The target was an SMI1/KNR4 family protein, possibly just one domain of it.

Target sequence: MTDANHADADDLLRLTALCPPPMESGKSRSDPSEQTVRNIPGSHHNLVRTYGTGCFDEFLWIFATGADNVNLDIDAATSTTQSTLGLKDAPTLREALSRHHTTPEDLIQWGVTDNGDSLLWIPDGDPAGWPTAVIQAGQLDFAISPRSSTGVVLDLLTGALRLRFFPDDFPSSHPEFSPNPYT

Starting minibinder sequence: MIDLKEIAEKLKDALEELAKETDVEELKVRSSPDKIVIEIKFKGDLVEKPQEFSEAIQEKVYEIAGGDEEKAEELLRELWKKIRIRMKFRPE

Computed backbone of the complex, before any changes:
Amino acid sequence: MTDANHADADDLLRLTALCPPPMESGKSRSDPSEQTVRNIPGSHHNLVRTYGTGCFDEFLWIFATGADNVNLDIDAATSTTQSTLGLKDAPTLREALSRHHTTPEDLIQWGVTDNGDSLLWIPDGDPAGWPTAVIQAGQLDFAISPRSSTGVVLDLLTGALRLRFFPDDFPSSHPEFSPNPYT
Amino acid sequence: MIDLKEIAEKLKDALEELAKETDVEELKVRSSPDKIVIEIKFKGDLVEKPQEFSEAIQEKVYEIAGGDEEKAEELLRELWKKIRIRMKFRPE
Repeated sequence: MTDANHADADDLLRLTALCPPPMESGKSRSDPSEQTVRNIPGSHHNLVRTYGTGCFDEFLWIFATGADNVNLDIDAATSTTQSTLGLKDAPTLREALSRHHTTPEDLIQWGVTDNGDSLLWIPDGDPAGWPTAVIQAGQLDFAISPRSSTGVVLDLLTGALRLRFFPDDFPSSHPEFSPNPYT
Repeated sequence: MIDLKEIAEKLKDALEELAKETDVEELKVRSSPDKIVIEIKFKGDLVEKPQEFSEAIQEKVYEIAGGDEEKAEELLRELWKKIRIRMKFRPE
């Protein structure tokens, strides 16, 4: 079976070739003694180490653990989104997630679009194998990709993954990464 | 079926109210026959989550649909394909 960590490293290499990272990534300024309360995929730590928090193609934001900006922090975003998802009776989403032994209240948010769509891991089993749910703003629709954050970003930017609820002009032909200008 | 110009005008009104409560320096809403572009320039830090603006849009569409949840959801499914929000976070 293909090692998920090797596939993720290949995805990151391809992503950096498509969308070059900044020379000085926005490193987290989190207190070094503060510990992450969530176990997340190592591939995401590599993604953030390479790019920092910021925005792909002026649309797709990625979050980090321990981000100084609470709006870009995985733990803060996850807490808010889990509460919001728990308030809705979403039987189709709940049925889809039940196949992964997961509920919407378990999802871990790693990104958001400018239109308010959420990108979240489905925490079923080993973090290295966690797939991604992409939930449209207002929970009107969703999609599940078997890929983690790096792979999903790559697939969205190359057009290998096309979501019917994303804007018709995404992705652009020459996507760029814009680092978060605020720490 | 969808009048994007009329919708854009109503969305601008709702978003301008939200913008007064946030660190928004400039809000522009433009429409064409096939899309609505909403540009939001923040004065400083990324203070608000993108979801707050999308929630304001959804609330306004619910009102446009006369409070009919099913009609509002149907309109939103088509409308989100035609809306591009662009958030600018650079200080000047």

None of these binders was made or tested, so all structures and binding effects here are predictions.

The first variant combined K35R, on the binder's second strand, with Q51R, on its second helix. K35 had formed a salt bridge with target D169, and Q51 had rested against target G116. The calculation favored the pair, which became the current lead. R35 bridged to both D168 and D169, R51 hydrogen-bonded to target S118, and binder K82 also paired with D168. Arginine's broad charged group plausibly suited the adjacent aspartates, although neither mutation was tried alone.

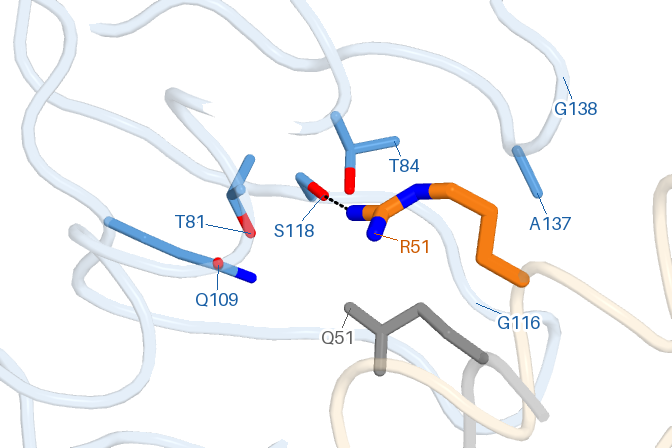
Q51R near target T81, T84, G116 and S118, with the old side chain in gray, the new one in orange and target residues in blue. Dashes in these pictures mark polar contacts in a single prediction; the text goes by what most predictions agree on, which may be fewer bonds.

K81P changed a residue in the third helix that lay against target D168 and shared a backbone hydrogen bond with it. This was favored too, and the proline was carried forward. The hydrogen bond survived, presumably through the carbonyl, since proline has no amide hydrogen to donate. No added contact explained the gain, but the ring may have stiffened the backbone in a useful shape.

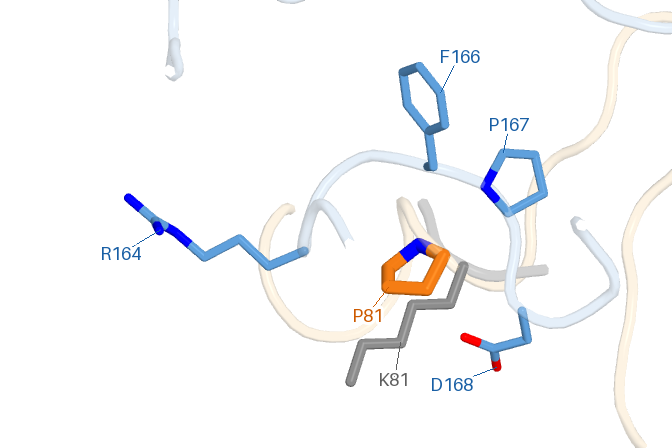
K81P beside target R164, F166, P167 and D168.

Next came E48V in the second helix with I85V in the third strand. E48 had no consistent target contact, while I85 sat against target D114 and N115 and made a backbone hydrogen bond to N115. The calculation strongly disfavored the combination. V85 kept those interactions and V48 only grazed target N71, but binder E55, Q58 and W80 lost contacts with target G138, L140 and the F165 backbone, respectively. The damage could not be assigned to either valine.

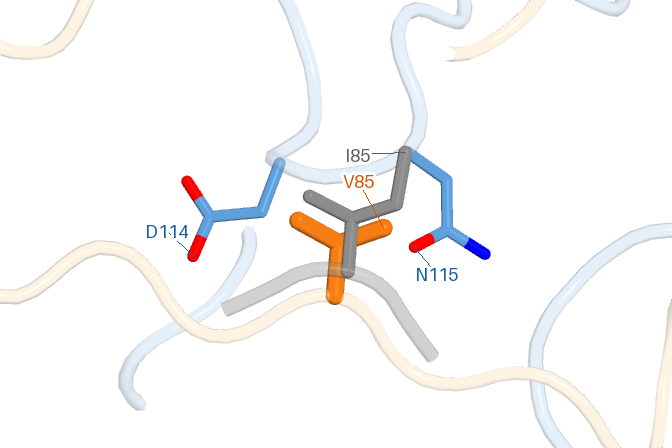
I85V next to target D114 and N115.

P50Y replaced a proline early in the second helix that rested on target G116. It was heavily disfavored. The tyrosine reached target V112 as well as G116, yet the same contacts of binder E55, Q58 and W80 disappeared. A large ring at this close approach may have displaced the rest of the helix.

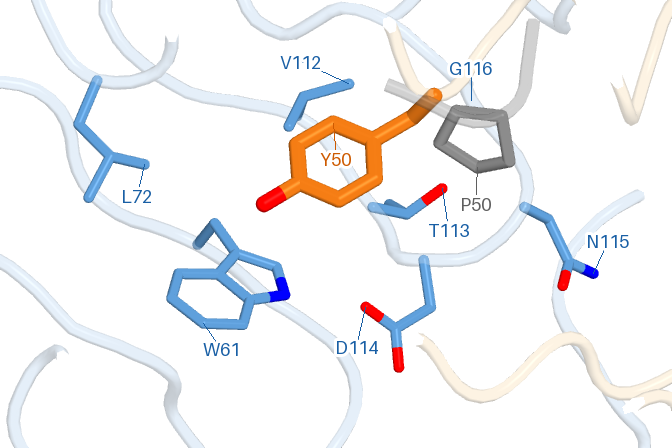
P50Y among target W61, V112, D114, N115 and G116.

V47A and Q58E both altered the second helix. V47 had brushed target N71 and L72, and Q58 had hydrogen-bonded to the backbone of target A137 while leaning on L140. The calculation disfavored this variant. A47 barely reached N71, E58 bonded to target Q136 instead, and binder S54 lost its bond to the target N115 backbone. Glutamate cannot donate a hydrogen bond as glutamine does, which may have mattered, though the smaller alanine could also have contributed.

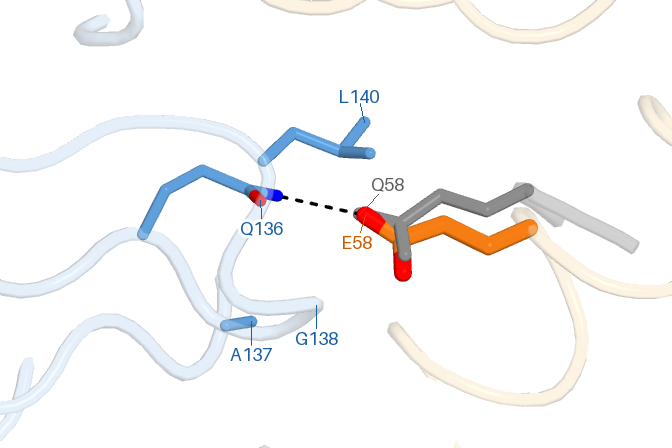
Q58E near target Q136, A137, G138 and L140.

R84V was made on the third strand, where the arginine formed a salt bridge with target D169, bonded to the backbone of target E58 and lay across target F59 and P167. The variant was strongly disfavored. Of those partners, valine retained only P167. The site probably needed both arginine's long stem for packing and its charged tip for polar contacts.

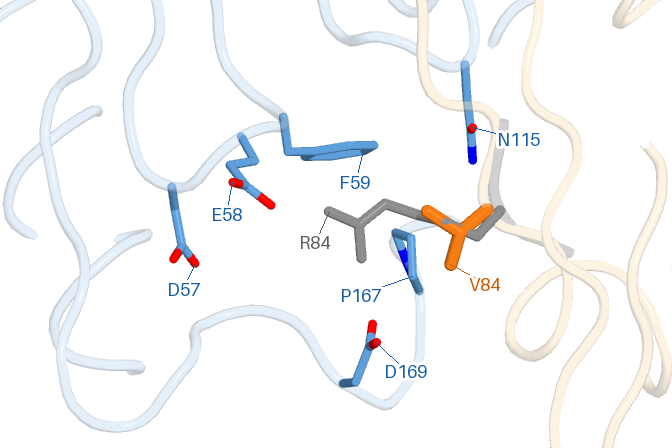
R84V with target E58, F59, P167 and D169.

R51W exchanged the second-helix arginine, which in the current lead's model hydrogen-bonded to target T81, for tryptophan. The calculation disfavored it by a wide margin. The indole settled against target N71, the T81 bond was gone, and binder E55, Q58 and W80 again lost contacts. A flexible polar side chain seemed to fit here better than a rigid aromatic one.

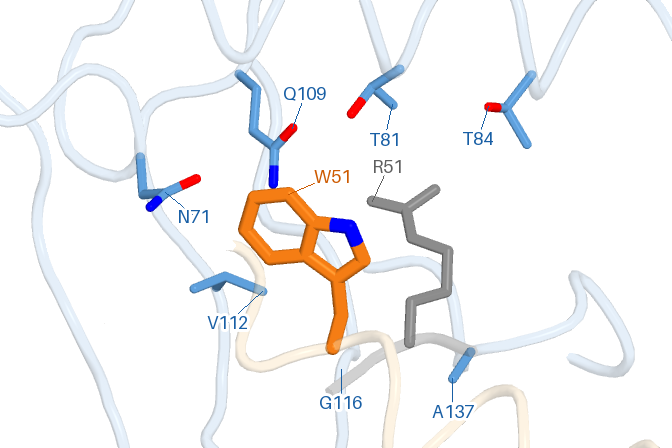
R51W amid target N71, T81, T84 and G116.

The following variant paired I7M in the first helix with K49T in the second. Neither original residue had a steady target contact in the current lead. The calculation favored the change, and this variant became the current lead. The new residues made no steady contact either, but binder L46 gained packing on target F63, E55 gained a salt bridge with target K88, and Q58 moved from target L140 to G138. The benefit was presumably indirect, perhaps through how the second helix sat, and could have come from either mutation.

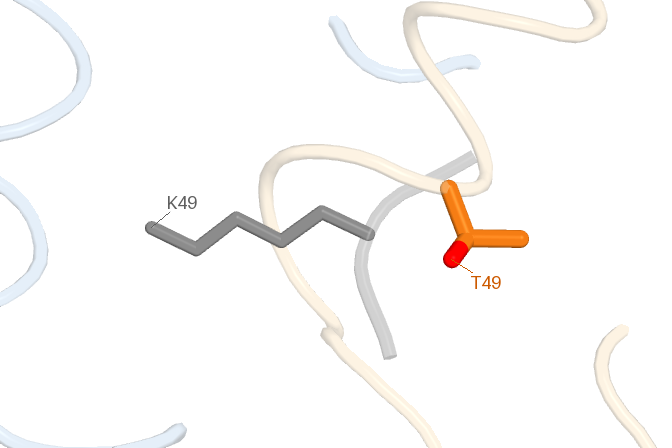
K49T, with the old binder superimposed on the new pose and no target residue near enough to draw.

D45S changed the loop before the second helix, where the aspartate only skimmed target N71. It was neither favored nor disfavored, and the current lead was kept. Serine made the same marginal contact, suggesting that the charge contributed little. Binder L46 lost target F63 and Q58 lost its bond to the target Q139 backbone, without an evident penalty.

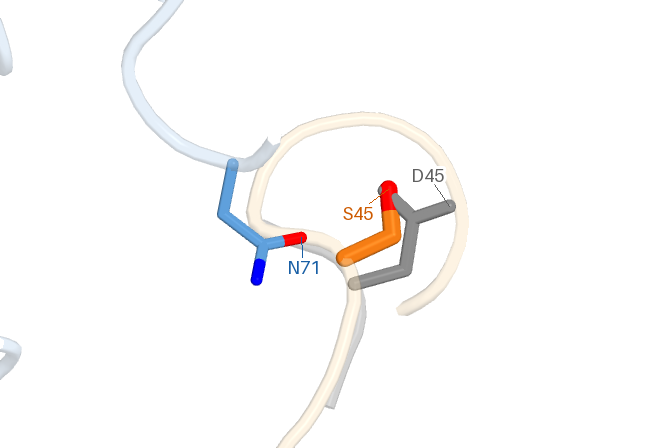
D45S beside target N71.

E39D shortened a second-strand side chain that had no lasting contact with the target. This variant was disfavored by the calculation. D39 also stayed clear of the target, while binder L46 lost F63 and Q58 slid from G138 and Q139 toward L140. The contacts offered no direct cause, but aspartate is generally a poorer strand former than glutamate and may have unsettled the binder's sheet.

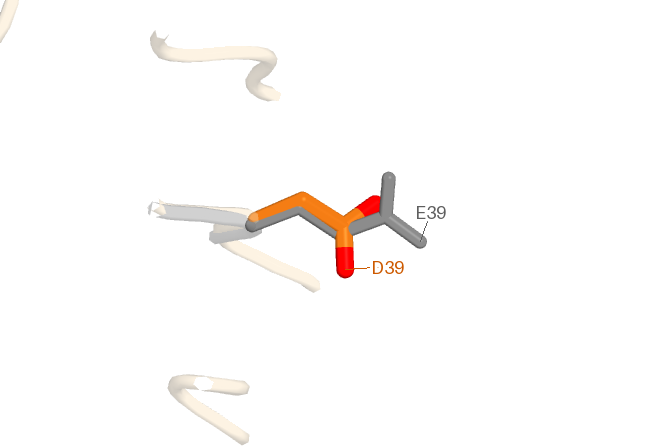
E39D, with no target residue close enough to show.

R35D and E55R reversed the charge at both sites. R35 had paired with target D168 and D169, while E55 had paired with target K88 and rested on G138. The calculation came out strongly against the variant. D35 put a negative charge near D169, and R55 found no stable partner. Both changes broke salt bridges, so lost charge complementarity was the likely cause, though their shares could not be separated.

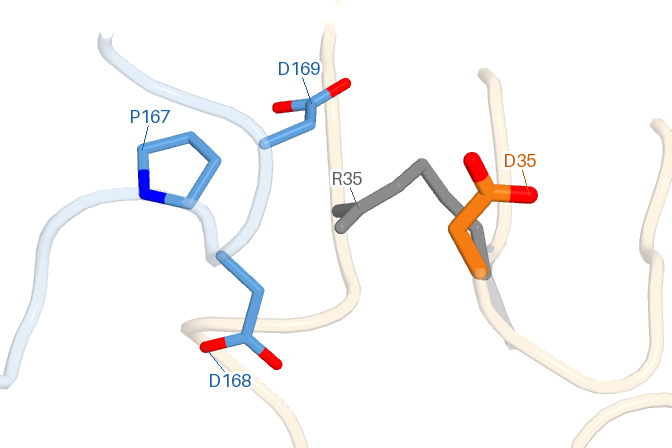
R35D facing target P167, D168 and D169.

Q58M replaced the second-helix glutamine, which now hydrogen-bonded to the backbone of target A137 and Q139 and nestled against G138 and Q139. It was sharply disfavored. Methionine still lay along target Q136, A137 and G138 but made neither hydrogen bond, and binder L46 came away from target W61 and F63. With similar size and no other mutation, this suggested that the exposed target backbone preferred glutamine's amide to nonpolar packing.

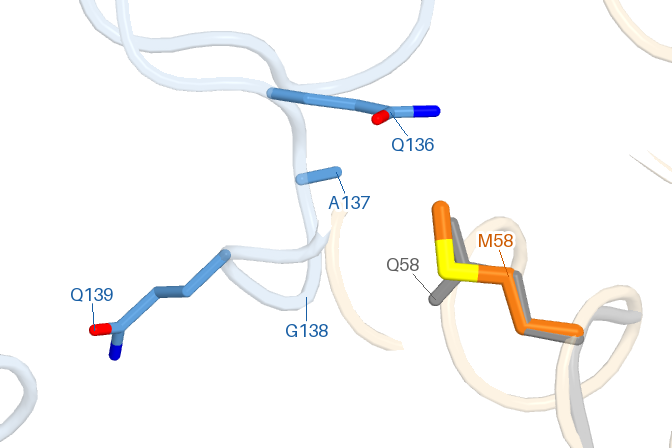
Q58M along target Q136, A137, G138 and Q139.

L46D altered the loop leucine that sat against target W61, F63 and V112. The calculation disfavored it. Aspartate left that hydrophobic patch and made only glancing contact with target N69, N71 and Y182. Binder V47 shifted onto W61 and L72, apparently without making up for the loss. A charged group was probably a poor match for the surface leucine had covered.

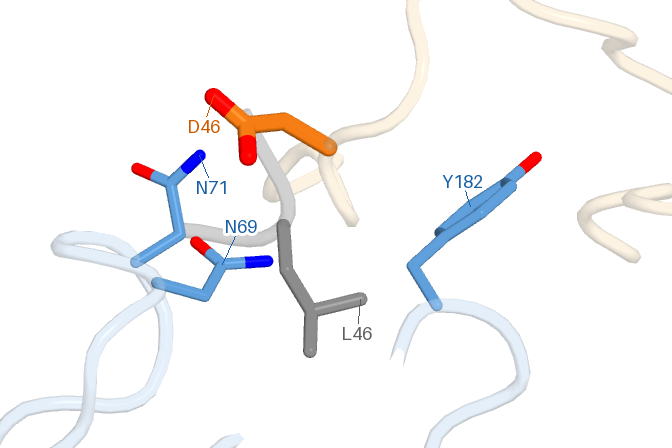
L46D near target N69, N71 and Y182, with the old binder superimposed on the new pose.

R35S was then combined with F89L on the third strand. R35 had bridged to target D168 and D169, and F89 had fitted against target W61, P181 and Y182. Together the mutations were disfavored. S35 had no consistent target contact, and L89 reached only W61. Losing the salt bridges, losing the aromatic ring's broad packing, or both could have accounted for the result.

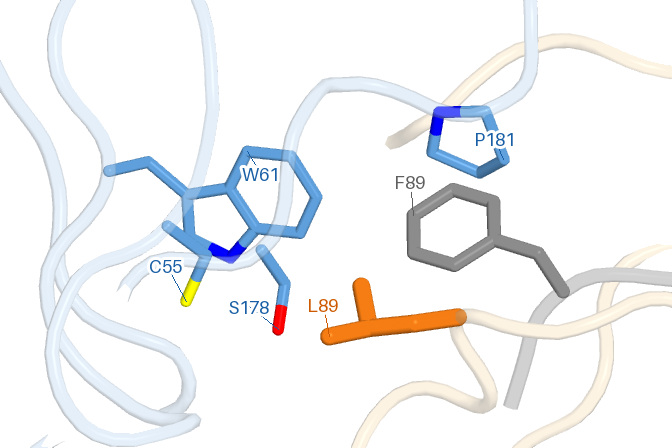
F89L near target C55, W61, S178 and P181.

L46S put a small, uncharged polar residue in place of the leucine on target W61, F63 and V112. This too was disfavored. Serine barely met target N71 and Y182, and binder G44 lost its backbone bond to Y182. Since serine and aspartate both fared worse, the missing hydrophobic side chain was a likelier explanation than charge alone.

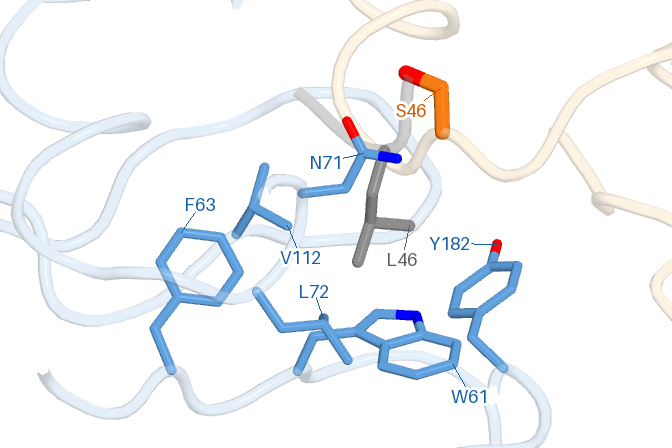
L46S with target W61, F63, N71, V112 and Y182.

Another variant joined P81S in the third helix with R86H in the third strand. P81 had lain against target D168 and bonded to it backbone to backbone, and R86 had formed a salt bridge with target E58. The calculation heavily disfavored the pair. S81 kept the backbone bond, but H86 only brushed target E58 and D114, and the binder shifted, taking L46 off its hydrophobic patch. The lost salt bridge and a more flexible backbone were both plausible causes.

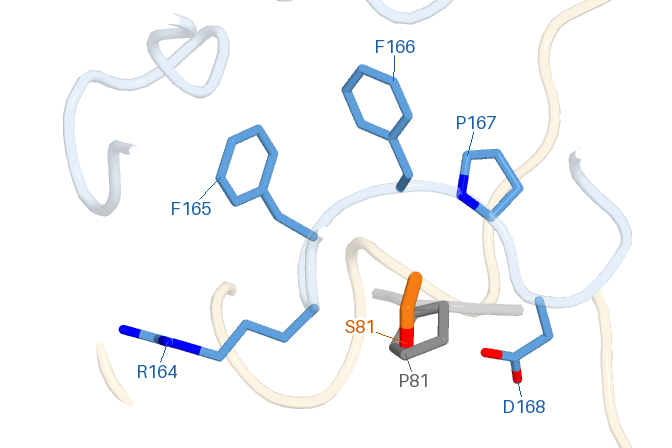
P81S beside target F165, F166, P167 and D168.

E55W and Q58L made one face of the second helix more hydrophobic. E55 had paired with target K88 and touched G138, while Q58 had bonded to the backbone of target A137 and Q139. The variant was strongly disfavored. W55 rested on G138 and L58 on target L140, with none of those polar interactions left. As with methionine at 58, nonpolar contact seemed a poor substitute, although neither mutation was isolated here.

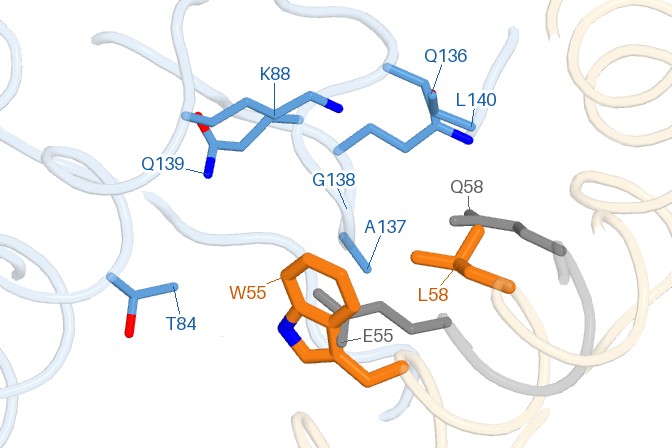
Q58L and E55W near target K88, A137, G138, Q139 and L140.

E55R was also tried with I83L on the third strand. E55 had contacted target K88 and G138, and I83 had made a backbone hydrogen bond to target N115. The calculation disfavored this combination. L83 kept the bond and added packing on N115, but R55 had no steady contact, the binder moved, and L46 lost target W61 and F63. The broken K88 salt bridge was a reasonable suspect, though every change at 55 had come with a second mutation.

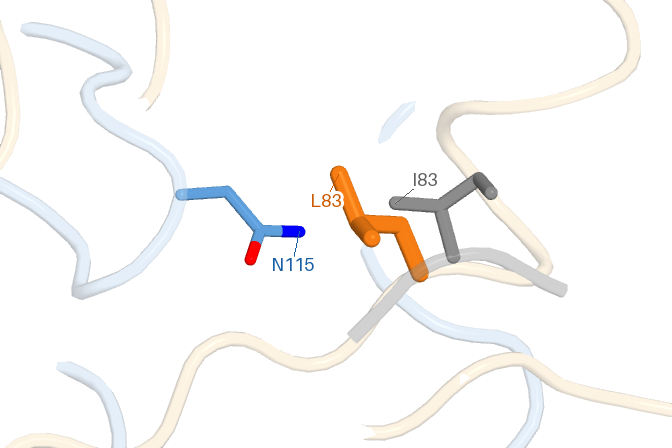
I83L next to target N115.

The best design overall was the one reached with I7M and K49T, which also carried K35R, Q51R and K81P. The calculation strongly favored it over the starting binder, and its interface was predicted with confidence.

Final sequence: MIDLKEMAEKLKDALEELAKETDVEELKVRSSPDRIVIEIKFKGDLVETPREFSEAIQEKVYEIAGGDEEKAEELLRELWPKIRIRMKFRPE

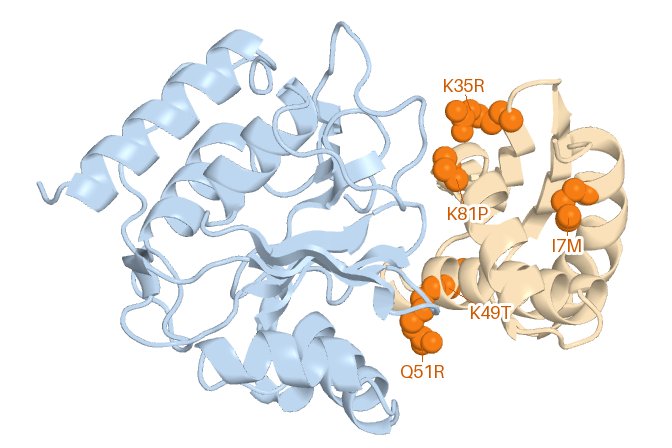
The final complex, with the target in pale blue, the binder in pale orange and side chains that differ from the start as orange spheres.

For this target, the predictions favor positive charge facing its acidic residues: binder R35, K82 and R84 at D168 and D169, and R86 at target E58. The clearest case is R84, which also packs on target F59 and P167. In the preferred model, the third strand holds target N115 through backbone bonds from I83 and I85, with P81 against D168 and W80 against F165.

The predictions also favor hydrophobic cover for the region around target W61, with leucine at binder 46 reaching F63 and V112 and, less certainly, phenylalanine at 89 reaching P181 and Y182. Along the second helix they prefer compact proline at 50, flexible polar arginine at 51, glutamine at 58 for the target's A137 to Q139 backbone and, on evidence from paired mutations only, glutamate at 55 opposite target K88.

They argue against large aromatics at binder 50 and 51, small polar residues at 46, nonpolar replacements at 58 and 84, and probably charge reversals at 35 and 55. Position 45 tolerated serine, but positions away from the target were not automatically free to change, as even E39D was disfavored.